# Designing a minibinder against a bacterial dipeptidase

The target is a dipeptidase from the bacterium SM23_57, and the sequence used here may cover just one domain of the enzyme. The site is a mostly helical surface that mixes hydrophobic side chains with polar and charged ones.

Target sequence: MSQSRGWLPDPVGGVYWYGVDDTYVTCYFPLYCGINRIPRSFTVGSLQKFSWESAWWVFNFAANFCNLKYSYMIQDLQAVQSELEGNFLTLQPSVEKTAVELYKSDSELMTRYLTDYSVSNGEMVVERWKQLGEDLICKYNDGYVKDENGRPQGVGYPEPWLREVVKSRPDQFLIPVEEDIPESKLVD

Starting 63-residue minibinder: SYAELFSKFSELMLYAIKHGLSSDEFEELMEEIAEQFDDEDDDDYYFLFNFFFNIYKQYKENK

Modelled complex:
Amino acid sequence: MSQSRGWLPDPVGGVYWYGVDDTYVTCYFPLYCGINRIPRSFTVGSLQKFSWESAWWVFNFAANFCNLKYSYMIQDLQAVQSELEGNFLTLQPSVEKTAVELYKSDSELMTRYLTDYSVSNGEMVVERWKQLGEDLICKYNDGYVKDENGRPQGVGYPEPWLREVVKSRPDQFLIPVEEDIPESKLVD
Amino acid sequence: SYAELFSKFSELMLYAIKHGLSSDEFEELMEEIAEQFDDEDDDDYYFLFNFFFNIYKQYKENK
């Protein structure tokens, strides 16, 4: 998604709202047209090797894992989405006001400001999405939906779907496949 | 909230540019603002603090 605001200087007036995957499961963050660097997490990764360092893999994992208990898990995902996207939208006027003022003083400083803002937002979204993925594993991997106090509610999950998620990942990663989760068993 | 802290630091940086504050003066005022946001996550606080402080330091160095 993009914005073009002709009343702002060109480096500030053009914003591309970038997101990986579908609208339902992505998190849009603003990339300004005047930037000279993109977030590293969006430049790394291989289709043949899973990596938590790759934005594509981080978002793809969360999106696919939500299919396990979609009506429950999508709500958790979209709560984080709404929080982060809402913050970016709320900040946008302040960010652009600052960028315009910096441009008057030093266009190179404005470019650094917008670049660091855009890159930092992208990396923050990826880090939050990693945490979301871990939270989803903890909350739903044992076949129960847990309430806000962590107490299980008796809703099963389809084991065959989880097996498909594991098979579709060429790299090995650890997922608890036992229904019993001892206190010594940890998800990395 | 994160959005409020960001906006406060942003407004302070514009004030600092306008009035020619030293980096030390800017840092002190950011710390005073941060006291109003005691309940923010430490990682979020340090991220925003360093973000604005490093932008301002570079501005002072290029001046």
């Amino acid at each position: 998604m993009s914005q073009s605001r002709g009343w702002l200087p060109d480096p500030v007036g053009g914003v591309y709202w970038y997101g990986v995957d579908d609208t339902y499961v992505t998190c849009y963050f603003p990339l300004y047209c005047g930037i000279n660097r993109i977030p590293r997490s969006f430049t790394v990764g291989s289709l043949q090797k899973f990596s938590w360092e790759s934005a594509w893999w981080v978002f793809n994992f969360a999106a696919n894992f939500c299919n396990l208990k979609y009506s429950y898990m999508i709500q958790d995902l979209q709560a984080v989405q709404s929080e982060l996207e809402g913050n970016f939208l709320t900040l946008q006027p302040s960010v652009e006001k600052t960028a315009v003022e910096l441009y008057k003083s030093d266009s190179e400083l404005m470019t650094r400001y917008l670049t660091d803002y855009s890159v930092s937002n992208g990396e923050m979204v990826v880090e939050r999405w990693k945490q979301l993925g871990e939270d989803l594993i903890c909350k739903y991997n044992d076949g129960y939906v847990k309430d806000e106090n962590g107490r299980p509610q008796g809703v099963g999950y389809p084991e065959p779907w989880l097996r498909e998620v594991v098979k579709s990942r060429p790299d090995q990663f650890l997922i608890p496949v036992e229904e019993d989760i001892p206190e010594s068993k940890l998800v990395d | 909230s994160y959005a409020e802290l960001f906006s406060k630091f942003s407004e302070l940086m514009l004030y600092a540019i306008k009035h020619g504050l030293s980096s030390d003066e800017f840092e002190e005022l950011m710390e005073e603002i941060a006291e109003q946001f005691d309940d923010e996550d430490d990682d979020d606080y340090y991220f925003l603090f360093n973000f604005f402080f490093n932008i301002y330091k570079q501005y002072k160095e290029n001046k």

The binder meets the site mainly through two helices. On helix 1, F6, M13 and L14 cover the target's L91, V95, T98, E101, L102, Y113 and Y117, while S10 hydrogen-bonds to the target's T98. On helix 3, F47, F51, I55 and Y59 follow the target from S120 back to L109.

All structures and effects on binding here are computed, and none has been tested experimentally. Each variant is built on the current lead, the best design so far, and compared with it. Mutations are always in the binder.

## 1. F52→M

Does F52→M bring about stronger predicted binding than the starting design has? No, predicted binding weakens.

This helix 3 position only grazes the target's Y113, whether it holds phenylalanine or methionine. The changes come elsewhere: a few new contacts form, but the binder's S10 loses its hydrogen bond to T98, M13 leaves Y113 and F51 leaves Y117. The rigid ring may help hold those other side chains in place.

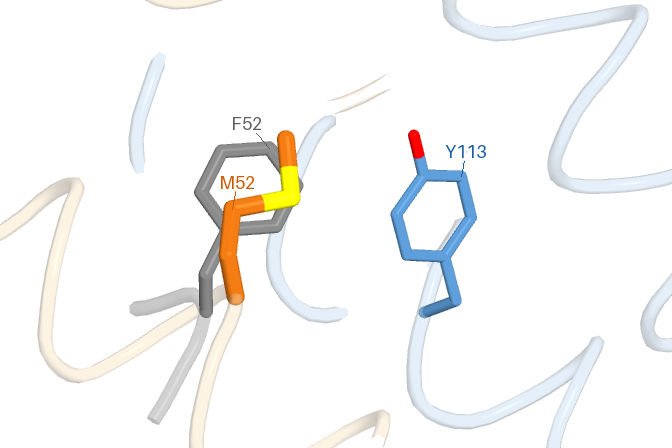
F52→M beside the target's Y113, with the old side chain in gray, the new one in orange and target residues in blue. These views use one predicted model apiece and draw its polar contacts as dashes; the text goes by what most predictions agree on, which may be fewer bonds.

## 2. L14→A

If we swap in L14→A, does the modeled binder hold onto the target any differently? Yes, it is predicted to lose some hold.

On helix 1, leucine lies across the target's T98 and E101, while alanine reaches only T98. The binder's S10 gains hydrogen bonds, but M13 slips off the target's L102. The new polar contacts apparently cannot replace the lost hydrophobic cover.

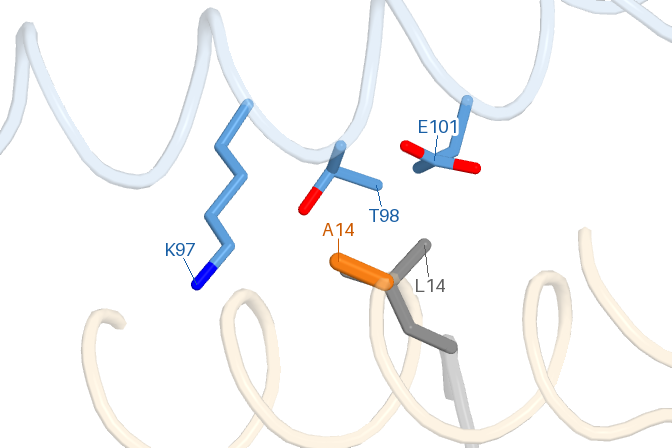
L14→A with the target's K97, T98 and E101.

## 3. Q58→E

Is the Q58→E variant expected to be worse at binding than the current lead? No, it is predicted to be better.

Glutamine at this helix 3 position hardly reaches the target's R112. Glutamate is nearly the same shape but negatively charged, and it settles against the arginine in a salt bridge, the likely source of the gain. This variant becomes the current lead.

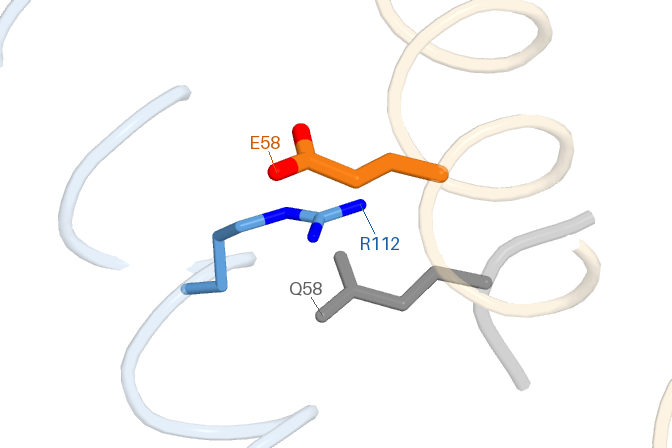
Q58→E next to the target's R112.

## 4. L14→F

Does L14→F leave the modeled binder binding better or worse than the current lead? Much worse, by the prediction.

In the lead, L14 touches the target's T98, E101 and L102. Phenylalanine misses L102, and the whole binder shifts. Its I17 comes off the target's L109, S10 loosens against T98, and the E58 salt bridge breaks. With alanine also unfavorable, this spot seems to need a particular shape as well as hydrophobic bulk.

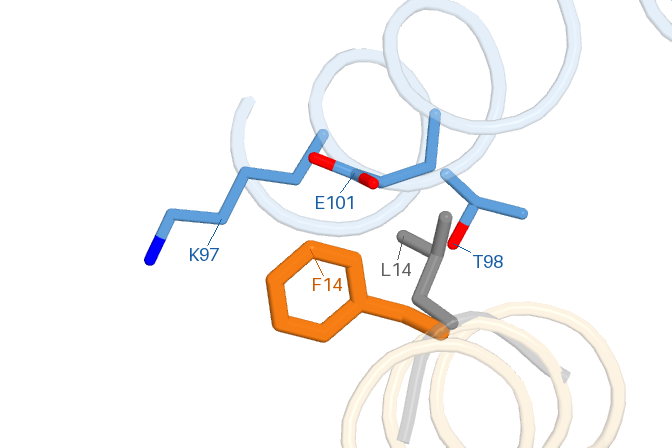
L14→F with the target's K97, T98 and E101, the old binder laid onto the new pose.

## 5. S7→P

Does S7→P strengthen predicted binding? No, it weakens it.

Both residues just brush the target's S94. The binder's neighboring F6 loses its contact with S94, though F52 gains one with Y113. Proline lacks the backbone NH that a helix uses for hydrogen bonding, so it may distort helix 1.

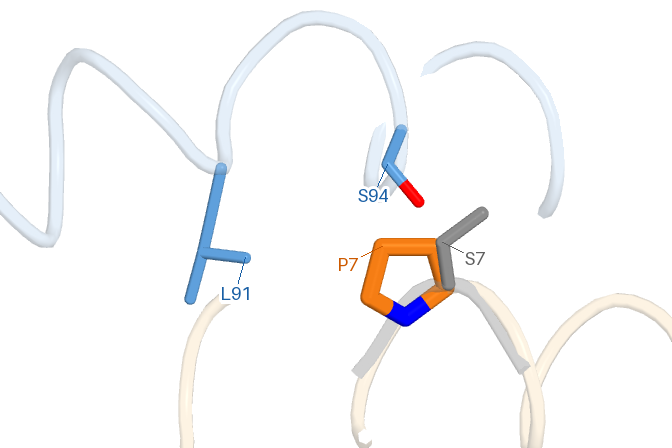
S7→P near the target's L91 and S94.

## 6. A3→S, L14→I and F47→H

With A3→S, L14→I and F47→H together, does the modeled grip change? Yes, it is predicted to loosen.

Position 3 stays at the fringe of the target's T90 and L91. Isoleucine at 14 keeps T98 and E101 but drops L102. On helix 3, phenylalanine at 47 rests against the target's S120 and M124, whereas the more polar histidine only skims S120. Either loss could matter, and this variant cannot separate them.

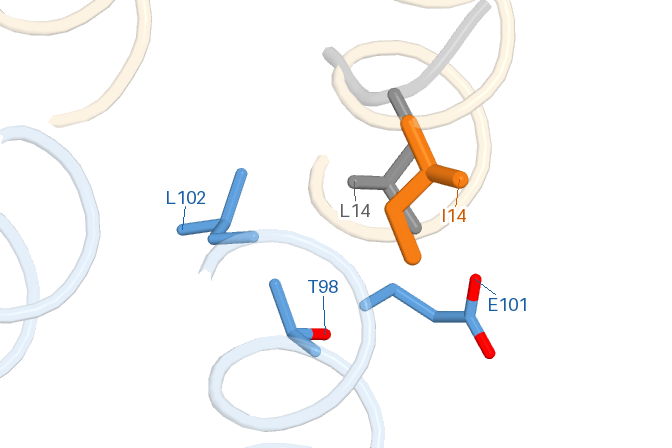
L14→I with the target's T98, E101 and L102.

## 7. F51→Y, N54→E and E58→Q

Is a variant with F51→Y, N54→E and E58→Q a worse binder in the model? Yes, it is predicted to be far worse.

The binder can no longer be placed reliably, so there are no new contacts to read. In the lead, F51 nestles among the target's Y113, D116 and Y117, N54 lies at the edge of R112, and E58 pairs with that arginine. Adding a hydroxyl to a closely packed ring could be costly, and E58→Q reverses an earlier gain, but the blame cannot be divided.

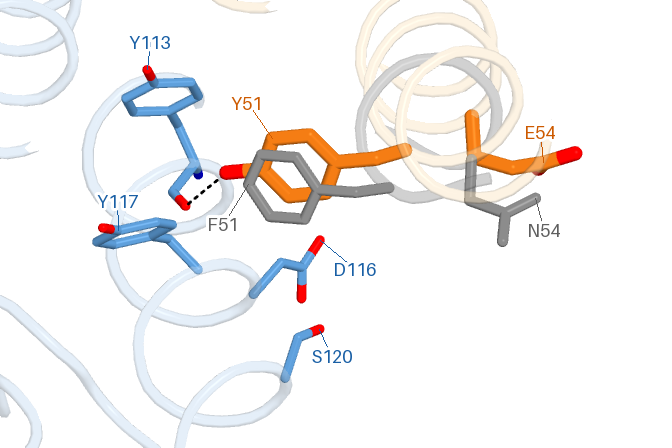
F51→Y and N54→E with the target's Y113, D116, Y117 and S120.

## 8. K63→F

Does K63→F make predicted binding better or worse? Worse.

The binder's terminal lysine makes glancing contact with D106 in a target loop, while phenylalanine finds no lasting partner. Losing a positive charge near an aspartate may contribute. Far away, the binder's F6 and S10 also lose packing against S94 and T98, for no evident reason.

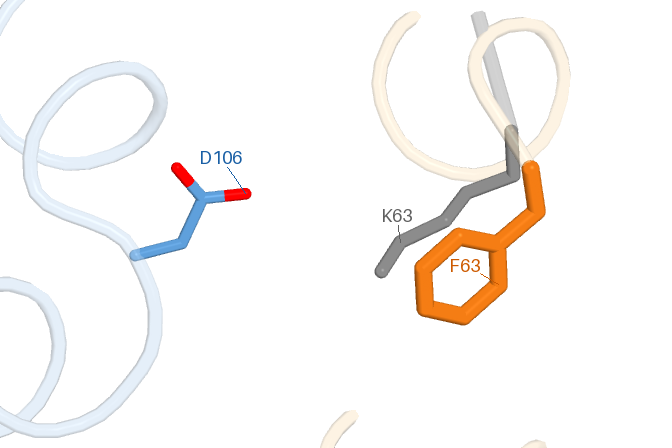
K63→F near the target's D106.

## 9. F51→R

Does F51→R bring about stronger binding in the model? No, predicted binding weakens.

Arginine forms a salt bridge with the target's D116 but gives up both Y113 and Y117. The binder's I55 also leaves Y113, although F6 and S10 pick up contacts there. An aromatic ring against the tyrosines appears to be worth more than the charge pair.

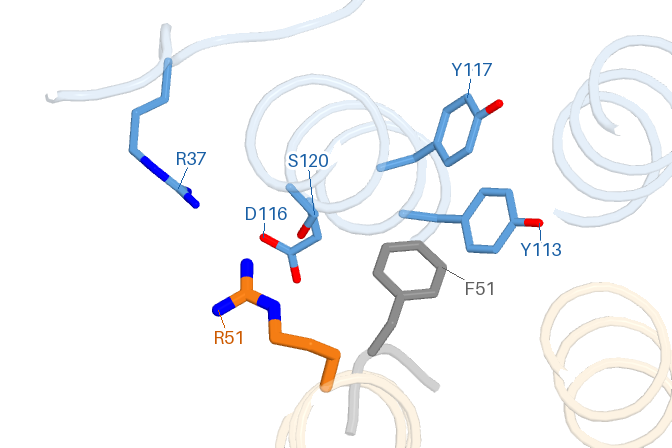
F51→R with the target's R37, Y113, D116, Y117 and S120.

## 10. Y59→F

If we swap in Y59→F, does the modeled binder hold on any differently? Yes, its predicted hold is weaker.

This mutation removes only a hydroxyl near the end of helix 3, and either ring leans on the target's L109. The contacts do not explain the drop.

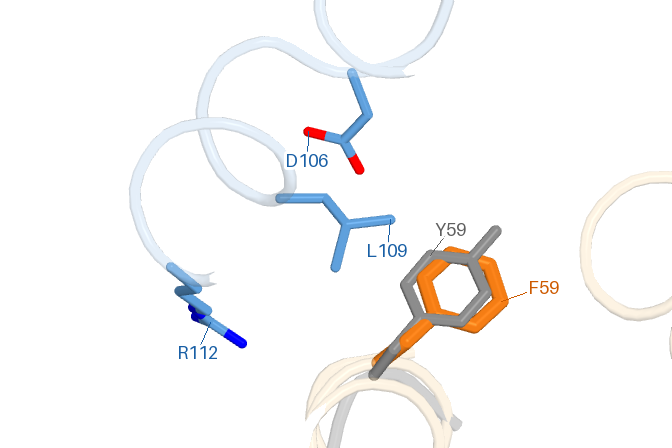
Y59→F with the target's D106, L109 and R112.

## 11. Y59→V

Is the Y59→V variant expected to bind worse than the current lead? Yes, the prediction is far worse.

Valine still reaches the target's L109, but the binder's I55 loses D116 and F6 loses S94. Valine is much smaller than tyrosine and less comfortable in a helix. Together with the phenylalanine result, this suggests that both the ring and its hydroxyl matter.

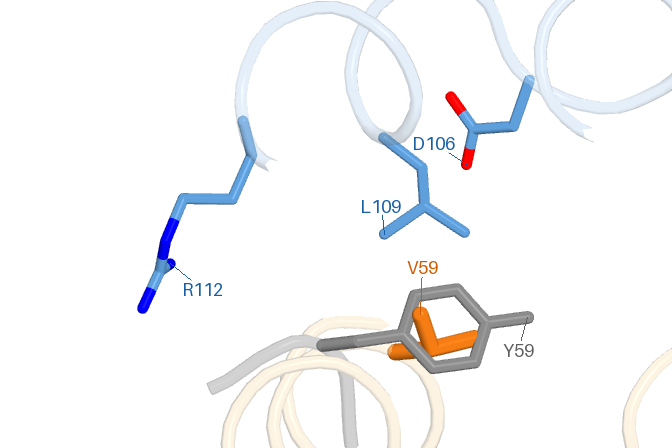
Y59→V with the target's D106, L109 and R112.

## 12. L14→N, I17→F and F47→Y

Do L14→N, I17→F and F47→Y leave predicted binding better or worse? Much worse.

Asparagine at 14 trades the target's E101 and L102 for K97 and a hydrogen bond to T98. Phenylalanine at 17, also on helix 1, moves from L109 to E101 and L102. Tyrosine at 47 hydrogen-bonds to S120 but loses M124. Elsewhere, helix 3 gains contacts while helix 1 sheds some. The new hydrogen bonds seem a poor exchange for the original packing, though no single mutation can be blamed.

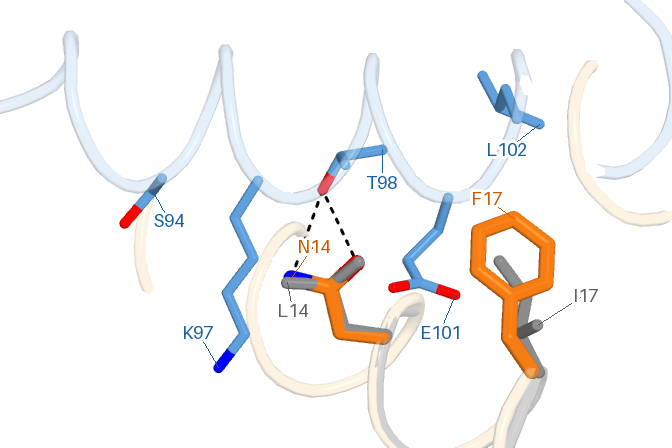
L14→N and I17→F with the target's S94, K97, T98, E101 and L102, the old binder laid onto the new pose.

## 13. Y2→W

Does Y2→W give stronger predicted binding? No, it gives weaker binding in the model.

At the start of helix 1, tyrosine and tryptophan both lie against the target's L91. The larger ring finds no new partner, and the contacts leave the decline unexplained.

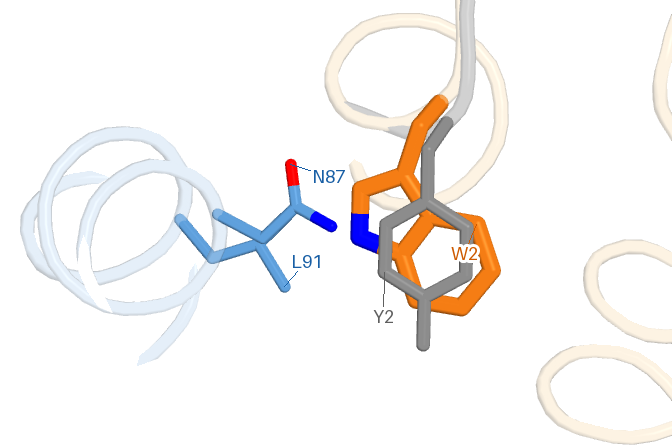
Y2→W with the target's N87 and L91.

## 14. S1→D

With S1→D, does the modeled binder hold on any differently? Not really; predicted binding is about the same.

Neither residue at the binder's N-terminus keeps in touch with the target, so the added charge probably faces solvent. The lead keeps its serine.

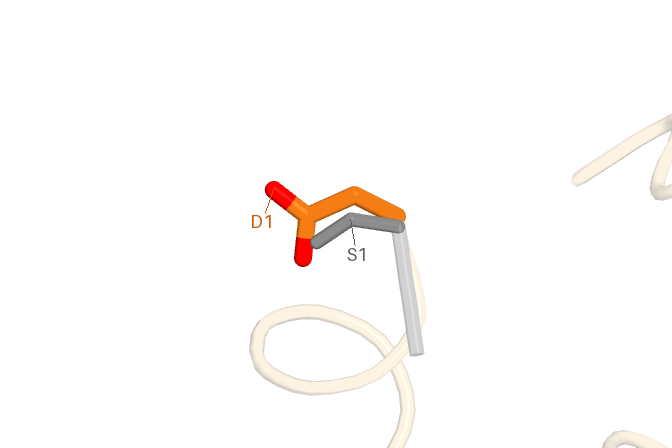
S1→D, with no target residue close enough to draw.

## 15. M13→F

Is the M13→F variant worse at binding in the model? No, it is predicted to be better.

Methionine on helix 1 touches the target's L102 and Y113, and phenylalanine keeps only L102. Elsewhere, the binder's Y2 gains N87, S10 loses packing against T98, and D44 approaches the like-charged E83. These changes do not obviously add up to a gain, but a rigid ring may fit L102 more snugly than a flexible chain. This variant becomes the current lead, carrying F13 and E58.

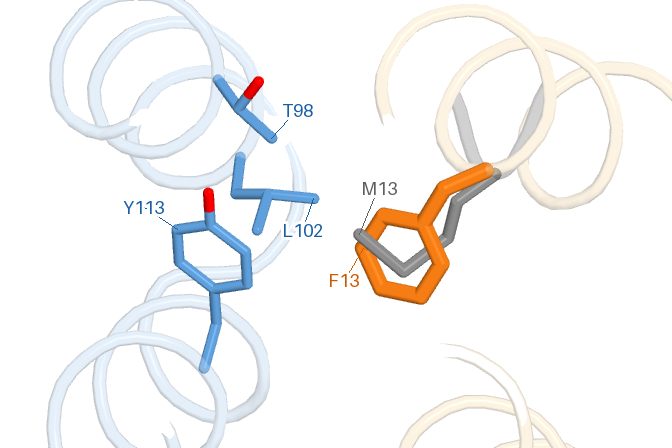
M13→F with the target's T98, L102 and Y113.

## 16. F13→M, F51→M and I55→S

Do F13→M, F51→M and I55→S leave the modeled binder better or worse off? Predicted binding is far worse.

No dependable bound arrangement emerges. The variant undoes the gain at 13, removes the ring lying against the target's Y113, D116 and Y117, and puts a small polar residue where I55 covers Y113 and D116. Together these probably strip too much hydrophobic surface from the interface.

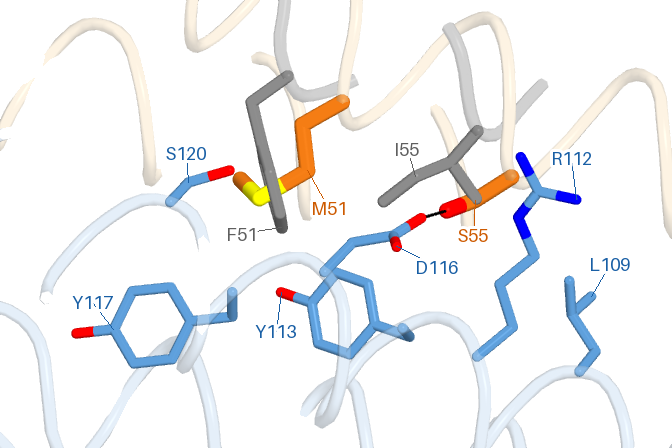
F51→M and I55→S with the target's L109, R112, Y113, D116, Y117 and S120.

## 17. I55→L

Does I55→L bring about stronger predicted binding? No, it roughly matches the current lead.

Leucine keeps the target's Y113 and exchanges D116 for L109 and R112. The binder's E58 loses its salt bridge to R112, while S10 gains a hydrogen bond to T98 and F13 reaches L109. Gains and losses seem to cancel, and the lead keeps isoleucine.

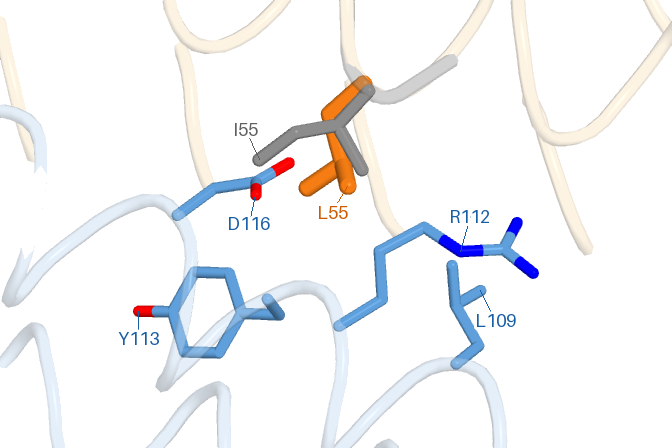
I55→L with the target's L109, R112, Y113 and D116.

## 18. Y2→L, S7→D and I55→V

If we swap in Y2→L, S7→D and I55→V, does the modeled hold change? Yes, the binder is predicted to hold on better.

Leucine at 2 keeps the target's N87 and L91, and valine at 55 keeps Y113 and D116, each with a smaller side chain. Aspartate at 7 turns a faint contact with S94 into a hydrogen bond. The binder's S10 also bonds to and rests against T98, and F47 gains N121. Against that, F6 leaves Y117, L14 leaves T98, and the E58 salt bridge goes. The hydrogen bonds may help, but the credit belongs to the set, and all three mutations are kept.

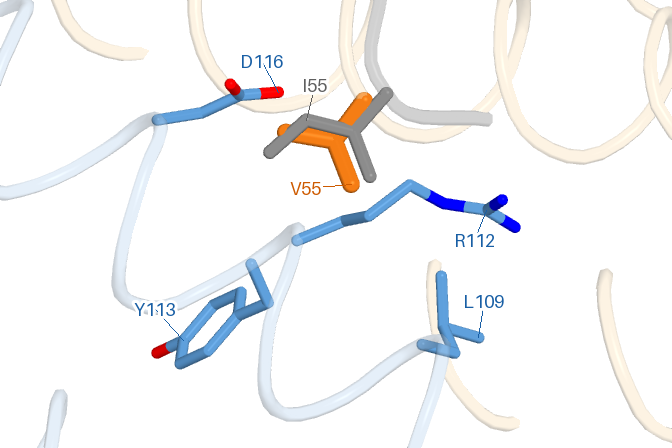
I55→V with the target's L109, R112, Y113 and D116.

## The resulting design

That last variant is the best overall. It carries Y2→L, S7→D, M13→F, I55→V and Q58→E, has a confidently modeled interface, and is predicted to bind far better than the starting design.

Final sequence: SLAELFDKFSELFLYAIKHGLSSDEFEELMEEIAEQFDDEDDDDYYFLFNFFFNVYKEYKENK

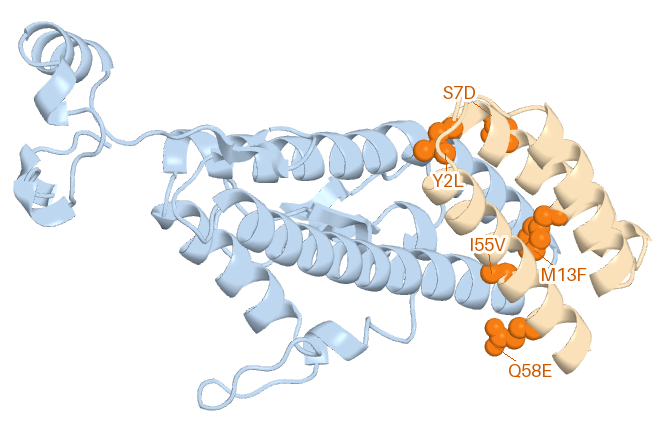
The final complex, with the target in pale blue, the binder in pale orange and the side chains that differ from the start as orange spheres.

## What this target wants

The predictions favor two helices with well-fitted hydrophobic faces. On helix 1, the binder's L2 and F6 cover the target's L91, F13 and L14 meet L102, and I17 meets L109. Phenylalanine is preferred over methionine at 13, and leucine beats both a smaller and a larger residue at 14. Between these hydrophobic contacts, the short polar D7 and S10 hydrogen-bond to the target's S94 and T98.

On helix 3, the models favor phenylalanine at 51 against the target's Y113 and Y117, and tyrosine at 59 against L109. Position 55 accepts aliphatic side chains. F47 covers the target's S120, N121 and M124, though it is only ever changed in combination. Glutamate at 58 helps when introduced, yet its salt bridge to R112 seems dispensable. In the final model it sits near the target's like-charged D116, as the binder's D41 and D44 do near E83.

The predictions argue against proline within helix 1, tryptophan at 2, and replacing the lightly engaged F52 with methionine or K63 with phenylalanine. Above all, they discourage giving up hydrophobic packing at the core of the interface to gain a hydrogen bond or salt bridge.